The binder, a nanobody, covers a surface made of helix, loop and strand on a TRM11 family SAM-dependent methyltransferase from Vulcanisaeta, where aspartates lie beside nonpolar side chains. The target sequence may be just one domain of the protein. All structures and binding effects here are model predictions, which experiments might not bear out.

Target: MDSIATDPPYNRLSISDIDLDTFYRKLAEEAYRVLRSRGYIAFSHPTYVDSLDWFLNVGFELVANGLQYVHGSLTRIIYVFRKP

Starting nanobody: EVQLVESGGGLVQPGGSLRLSCAASGFDIRLYLMAWFRQAPGKEREGVSGIRPVLGITYYADSVKGRFTISSDNAKNTVYLQMNSLRPEDTAVYYCARIKRGSRSWSSPSNVDYWGKGTLVTVSS

A model of the two together, with the target as the first chain:
């Protein structure tokens, strides 16, 4: 798989009602499994979620990141990771 | 090589302010959880404040909330601690720390993989 771009629909407010660590750990594991070498995944989530270590731990490299101010108190992190 | 260099410590009167800096080299602070710890004479090293620089998310010990502000300048690879309304009990050697990748605990010394040399803050009338 050459690339994955996702904006999880789980950006519903109740993502905190789900085990966030388990969700993003599984996303990192499955993305790493299905992407080919030099494949990319790009996604975003609110900054109160911390997914970075799950992606780095499975072997991704951080290629780019950015903050997106949506409105009011909501800020999102945008990540681009590469499978080396 | 990984290096953490603290600066900005000194002698200050109660109610005063100091700003500590931690210049990091040999790694990208965005990829880590970074923290300030302190150790007062005769006491154990304790967590003061932490930051996830890529997210801009910050953490504070209850004893410093509202008085201390941690921040980062990711372009300069530097972490800061603004200390306001200083009290005599804030007197300590302050250490910059990099937390082991994968740890969610910003405040446990056992999760630190690199320490700075420390900078002394003395709050005394």
């Amino acid at each position: 798989m050459d690339s994955i771009a996702t904006d999880p629909p789980y950006n519903r407010l109740s993502i905190s009602d789900i085990d966030l660590d388990t969700f993003y750990r599984k996303l990192a594991e499955e993305a790493y499994r299905v992407l080919r070498s030099r494949g990319y995944i790009a996604f975003s989530h609110p900054t109160y979620v911390d997914s970075l270590d799950w992606f780095l731990n499975v072997g991704f490299e951080l290629v780019a990141n950015g903050l997106q101010y949506v409105h009011g108190s909501l800020t999102r992190i945008i990540y681009v990771f590469r499978k080396p | 090589e990984v290096q953490l260099v603290e600066s900005g410590g000194g002698l200050v009167q109660p109610g005063g302010s100091l700003r500590l800096s931690c210049a990091a080299s040999g790694f990208d602070i965005r990829l880590y959880l970074m923290a300030w710890f302190r150790q007062a004479p005769g006491k154990e090293r304790e967590g003061v404040s932490g930051i996830r620089p890529v997210l801009g998310i910050t953490y504070y010990a209850d004893s410093v909330k509202g008085r201390f502000t941690i921040s980062s300048d990711n372009a300069k690879n530097t972490v800061y601690l603004q200390m306001n309304s200083l009290r005599p009990e804030d007197t300590a050697v302050y250490y910059c720390a990099r937390i082991k990748r994968g740890s969610r605990s910003w405040s446990s010394p056992s999760n630190v993989d690199y320490w700075g040399k420390g900078t002394l803050v003395t709050v005394s009338s």

Numbering runs sequentially along each chain, without an antibody scheme. Each variant is made from and compared with the baseline, the best design so far.

Arg30Trp replaces a CDR1 arginine that hydrogen-bonds to target Asn65. The variant underperforms badly in silico and has no reliable pose. A rigid indole may be too bulky for this spot.

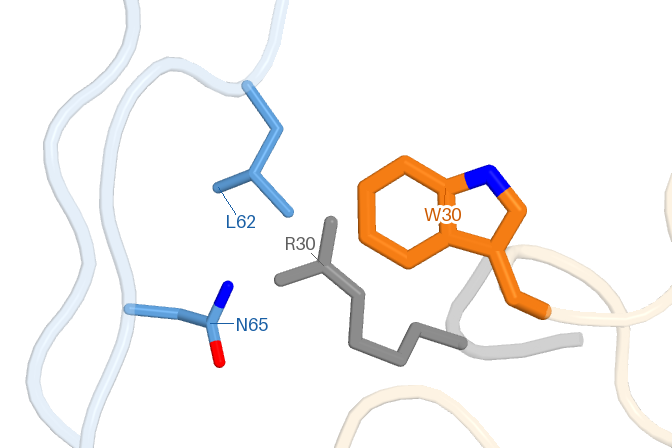
Arg30Trp near target Leu62 and Asn65, with the old side chain gray, the new one orange and target residues blue. Each close-up shows one of several predicted models, with close polar atoms joined by dashes; the text follows the consensus of the predictions, so the two can differ.

Ser103Asn changes a CDR3 serine that only grazes target Asp53. In silico, it underperforms the baseline. Asn103 hydrogen-bonds to target Asp21 and the Asp50 backbone, bonds to Asp53 through its own backbone, and rests against Trp54. These added contacts do not explain the loss.

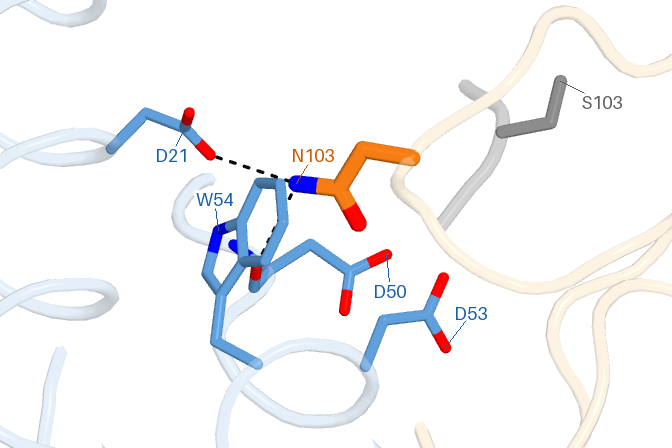
Ser103Asn with target Asp21, Asp50, Asp53 and Trp54, the old binder overlaid on the new pose.

Ile57Ser and Ser107Asp come together: Ile57 in CDR2 lies against target Thr47, while Ser107 in CDR3 has no lasting contact. The pair outperforms the baseline in silico, and both are carried forward. Ser57 just brushes Thr47, Asp107 stays off the target, and binder Arg52 stops packing against Asp50. Bulk at 57 seems dispensable, but neither mutation can be credited alone.

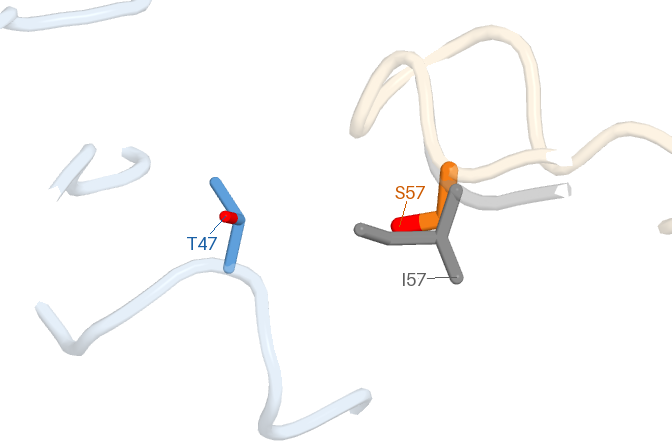
Ile57Ser beside target Thr47.

Leu55Phe alters a CDR2 leucine nestled among target Thr47, Asp50 and Ile77. The variant underperforms by a wide margin in silico, and its placement is uncertain. The ring is probably too large or flat for the leucine's niche.

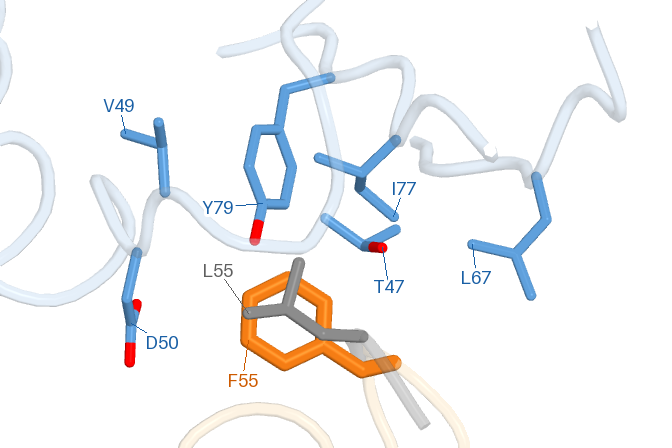
Leu55Phe among target Thr47, Val49, Asp50, Leu67, Ile77 and Tyr79.

Arg52Leu removes the CDR2 arginine that forms salt bridges with target Asp50 and Asp53. In silico this variant underperforms severely, with no trustworthy pose. Leucine cannot pair with either carboxylate, which likely costs the binder an anchor.

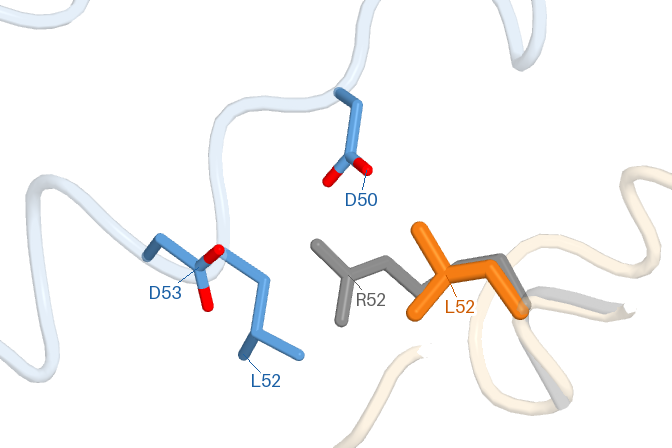
Arg52Leu with target Asp50, Leu52 and Asp53, the variant overlaid on the earlier pose.

Leu31Lys and Leu33Pro both change CDR1, where Leu31 leans on target Leu56 and Leu62 and Leu33 makes no steady contact. Together they underperform heavily in silico, and no dependable pose emerges. Lysine may put a charge against nonpolar surface, or proline may distort the backbone; the two effects cannot be separated.

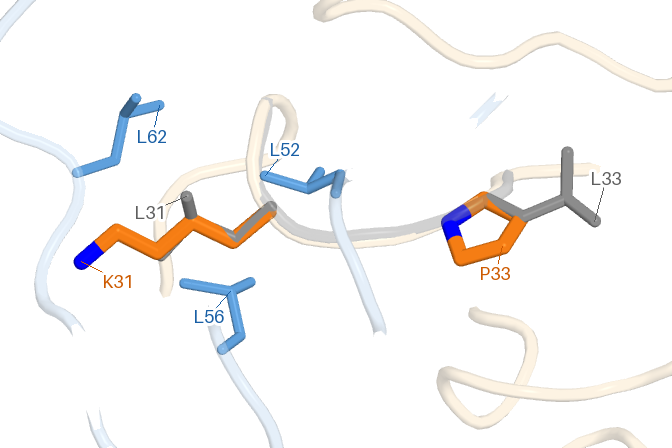
Leu31Lys and Leu33Pro with target Leu52, Leu56 and Leu62, the variant overlaid on the earlier pose.

Arg52Asn is paired with Arg104Lys. Arg52 bridges target Asp50 and Asp53, while Arg104 in CDR3 forms salt bridges with Asp21 and Asp50, also packing against Asp50 and bonding to its backbone. The variant greatly underperforms in silico and cannot be placed with confidence. Losing the charge at 52 could be enough, as Arg52Leu suggests, so the effect of Lys104 is unknown.

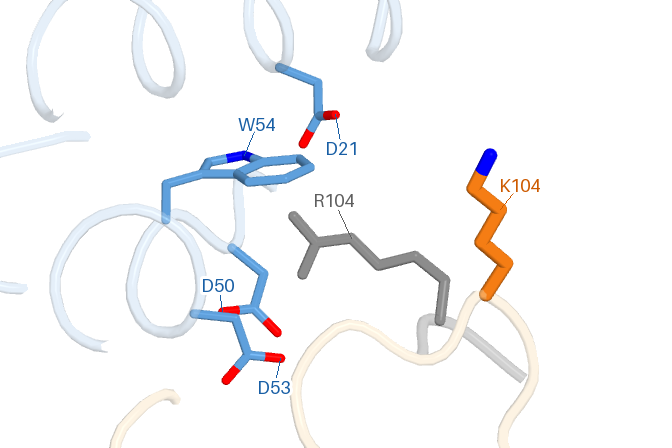
Arg104Lys with target Asp21, Asp50, Asp53 and Trp54, the variant overlaid on the earlier pose.

Ser103Asn returns on the baseline carrying Ser57 and Asp107, where the serine still skims target Asp53. It performs on a par in silico and is not kept. Asn103 also only skims Asp53, consistent with the lack of change.

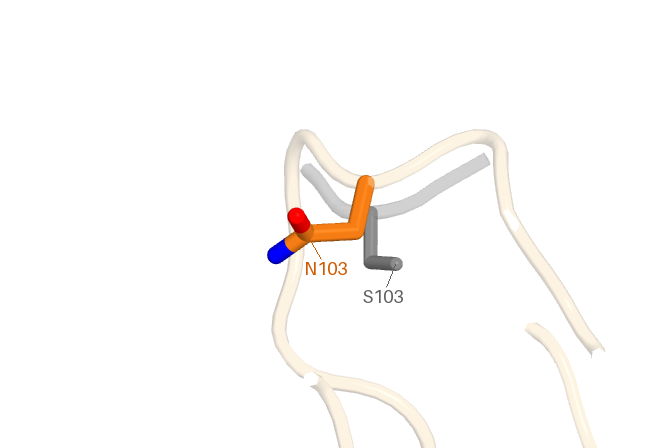
Ser103Asn, with no target residue close enough to be drawn.

Arg101Gln changes a CDR3 arginine that lies along target Asp53 and Leu56 and forms a salt bridge with Asp53. The result is a variant that underperforms sharply in silico. The binder adopts a different pose, with Gln101 against target Leu62 and hydrogen-bonded to Asn65. In this baseline, Arg101 may help hold CDR3 on the helix.

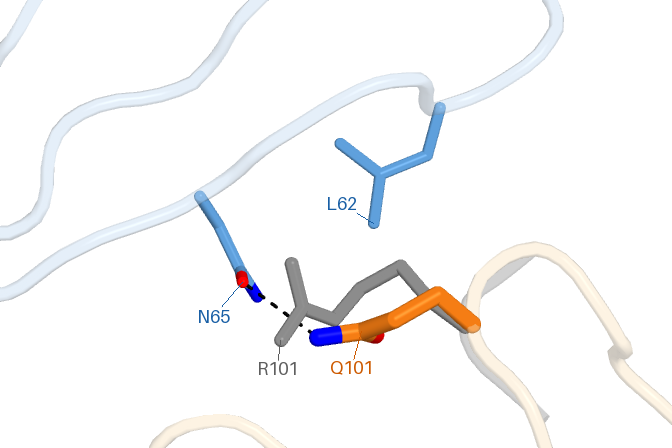
Arg101Gln with target Leu62 and Asn65, the old binder overlaid on the new pose.

Ile99Arg mutates a CDR3 isoleucine with no persistent target contact. It outperforms in silico and joins the baseline. Arg99 forms a salt bridge with target Asp53; elsewhere, binder Arg52 gains packing against Leu52 and Arg104 loses its bond to the Asp50 backbone. Another positive charge facing the acidic patch is the likely benefit.

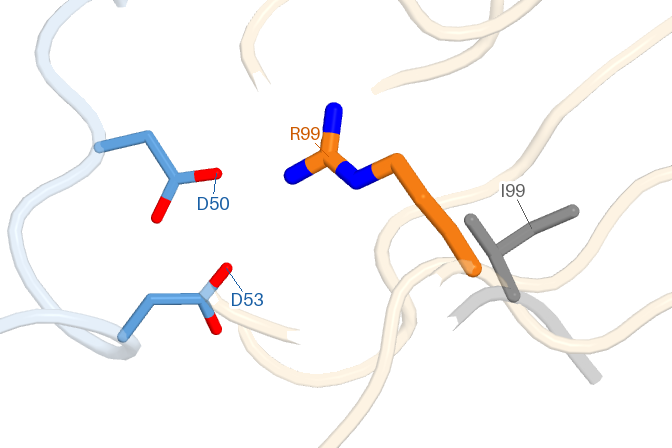
Ile99Arg near target Asp50 and Asp53.

Arg101Asn and Gly102Leu change neighbors in CDR3. Arg101 rests on target Asp53 and Leu56, and the Gly102 backbone hydrogen-bonds to Asp53. In silico, the double mutant underperforms drastically, leaving no credible pose. Lost packing at 101 or crowding at 102 could be responsible.

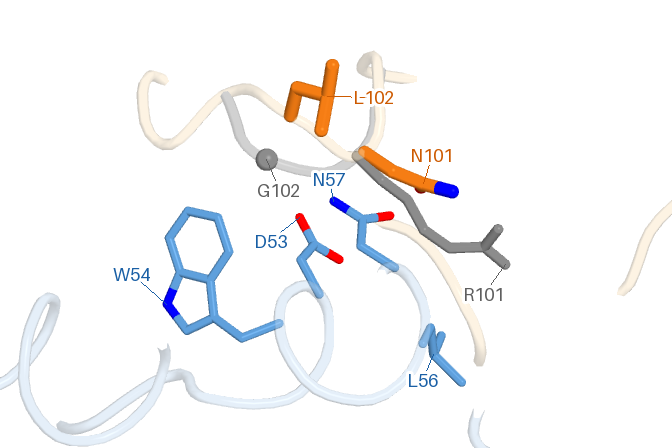
Arg101Asn and Gly102Leu with target Asp53, Trp54, Leu56 and Asn57, the variant overlaid on the earlier pose.

Ser103Asn is applied to the baseline containing Arg99, with the serine again in faint contact with target Asp53. It roughly matches the baseline in silico, so serine stays. Asn103 hydrogen-bonds to target Asp21 and touches Trp54, but these contacts bring no predicted advantage.

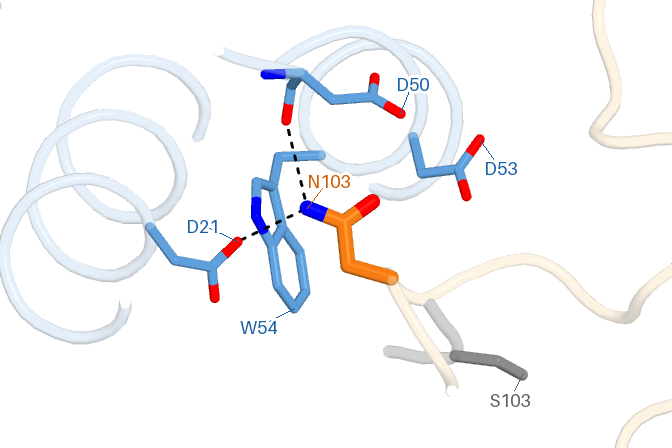
Ser103Asn with target Asp21, Asp50, Asp53 and Trp54.

Arg30Asn shortens the CDR1 arginine, which by now only grazes target Leu52 and Asn65. This variant outperforms in silico and becomes the baseline. Asn30 lightly touches Leu52, Leu62 and Asn65, while binder Arg101 regains its salt bridge with Asp53 and Arg104 its bond to the Asp50 backbone. The benefit may be indirect, with a compact residue letting the binder settle, which would also fit the result with tryptophan.

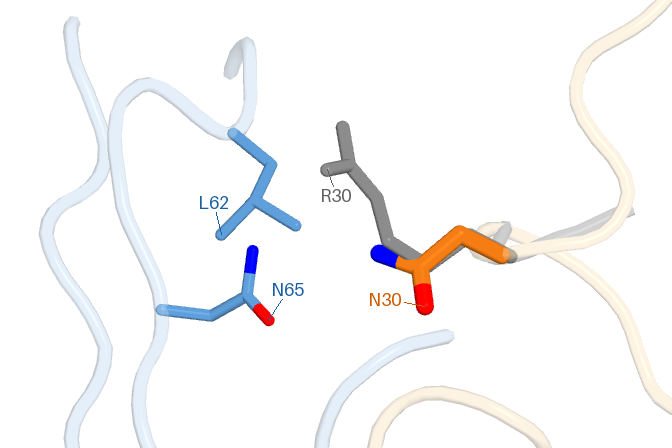
Arg30Asn near target Leu62 and Asn65.

Arg101Val replaces an arginine that now packs along target Asp53, Leu56 and Asn57 and pairs with the Asp53 carboxylate. Performance in silico is about level, and Arg101 is retained. Val101 packs against Asp53 alone. Arg99 may make the charge at 101 redundant, but Arg99 was also present in the Asn101 double mutant, so valine's nonpolar surface or the preserved Gly102 may matter too.

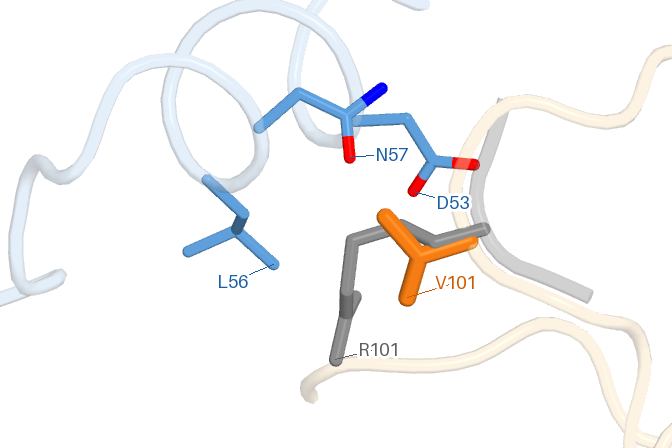
Arg101Val with target Asp53, Leu56 and Asn57.

Arg52Lys is combined with Gly102Phe. Arg52 bridges target Asp50 and Asp53 and touches Leu52, and Gly102 bonds to Asp53 through its backbone. The combination underperforms in silico. Lys52 reaches only Asp50, whereas Phe102 keeps the backbone bond and packs against Asp53, Trp54 and Asn57. Binder Asn30 gains a hydrogen bond to Asn65, but Val54 loses contact with Leu52, Leu55 with Asp50, and Arg99 loses its bridge to Asp53. Weaker charge pairing at Asp53 is a plausible cause, and either mutation could contribute.

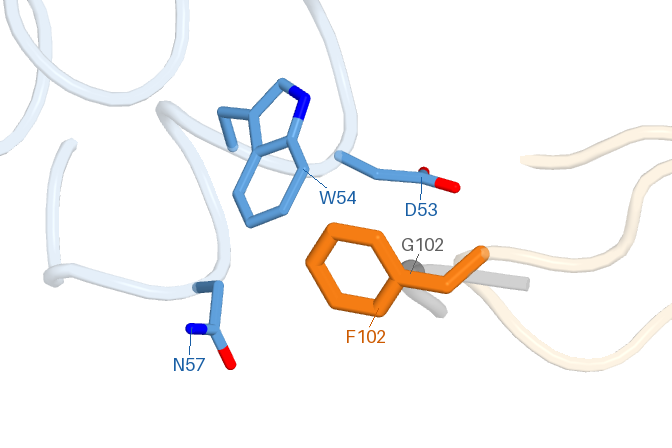
Gly102Phe with target Asp53, Trp54 and Asn57.

Leu55Ile swaps in an isomer for the leucine lying against target Thr47, Asp50 and Ile77. In silico it underperforms the baseline. Ile55 keeps Thr47 and Asp50 but misses Ile77, and binder Arg104 loses its Asp50 backbone bond and its packing against Trp54. Taken with phenylalanine, this suggests that the niche selects for shape as well as hydrophobicity.

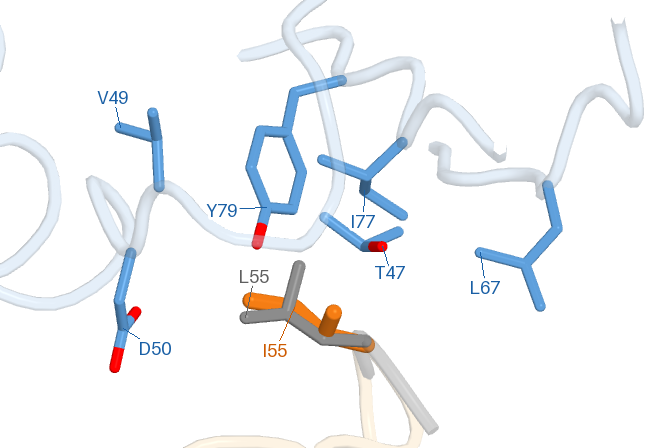
Leu55Ile among target Thr47, Val49, Asp50, Leu67, Ile77 and Tyr79.

The best design overall carries Arg30Asn, Ile57Ser, Ile99Arg and Ser107Asp. It far outperforms the starting nanobody in silico, and its interface is predicted with confidence.

Final nanobody: EVQLVESGGGLVQPGGSLRLSCAASGFDINLYLMAWFRQAPGKEREGVSGIRPVLGSTYYADSVKGRFTISSDNAKNTVYLQMNSLRPEDTAVYYCARRKRGSRSWDSPSNVDYWGKGTLVTVSS

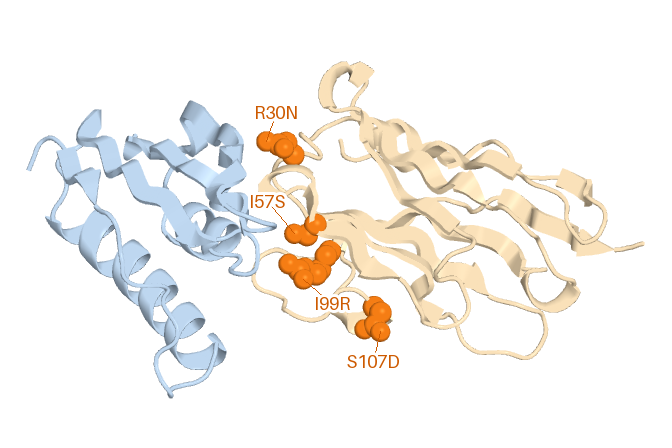
The final complex, with the target pale blue, the binder pale orange and side chains that differ from the start as orange spheres.

On this target, the predictions favor arginines facing the aspartates. Binder Arg52 spans target Asp50 and Asp53, Arg99 adds a bridge to Asp53, and Arg104 reaches Asp21, though it is never changed alone. The Gly102 backbone also bonds to Asp53. Position 101 accepts arginine or, in the final background, valine.

Beside these charges, the predictions favor well-fitted aliphatic side chains: binder Leu55 against target Thr47, Asp50 and Ile77, the untested Val54 against Leu52, Asn65 and Tyr79, and Leu31 against Leu62. A compact polar residue suits position 30, and serine is adequate at 57 and 103. The models argue against aromatics at 30 or 55, isoleucine at 55 and loss of the charge at 52, and they give reason for caution with amides at 101 or Lys31 together with Pro33. Extra contacts alone, like those of Asn103, are no assurance of better predicted binding.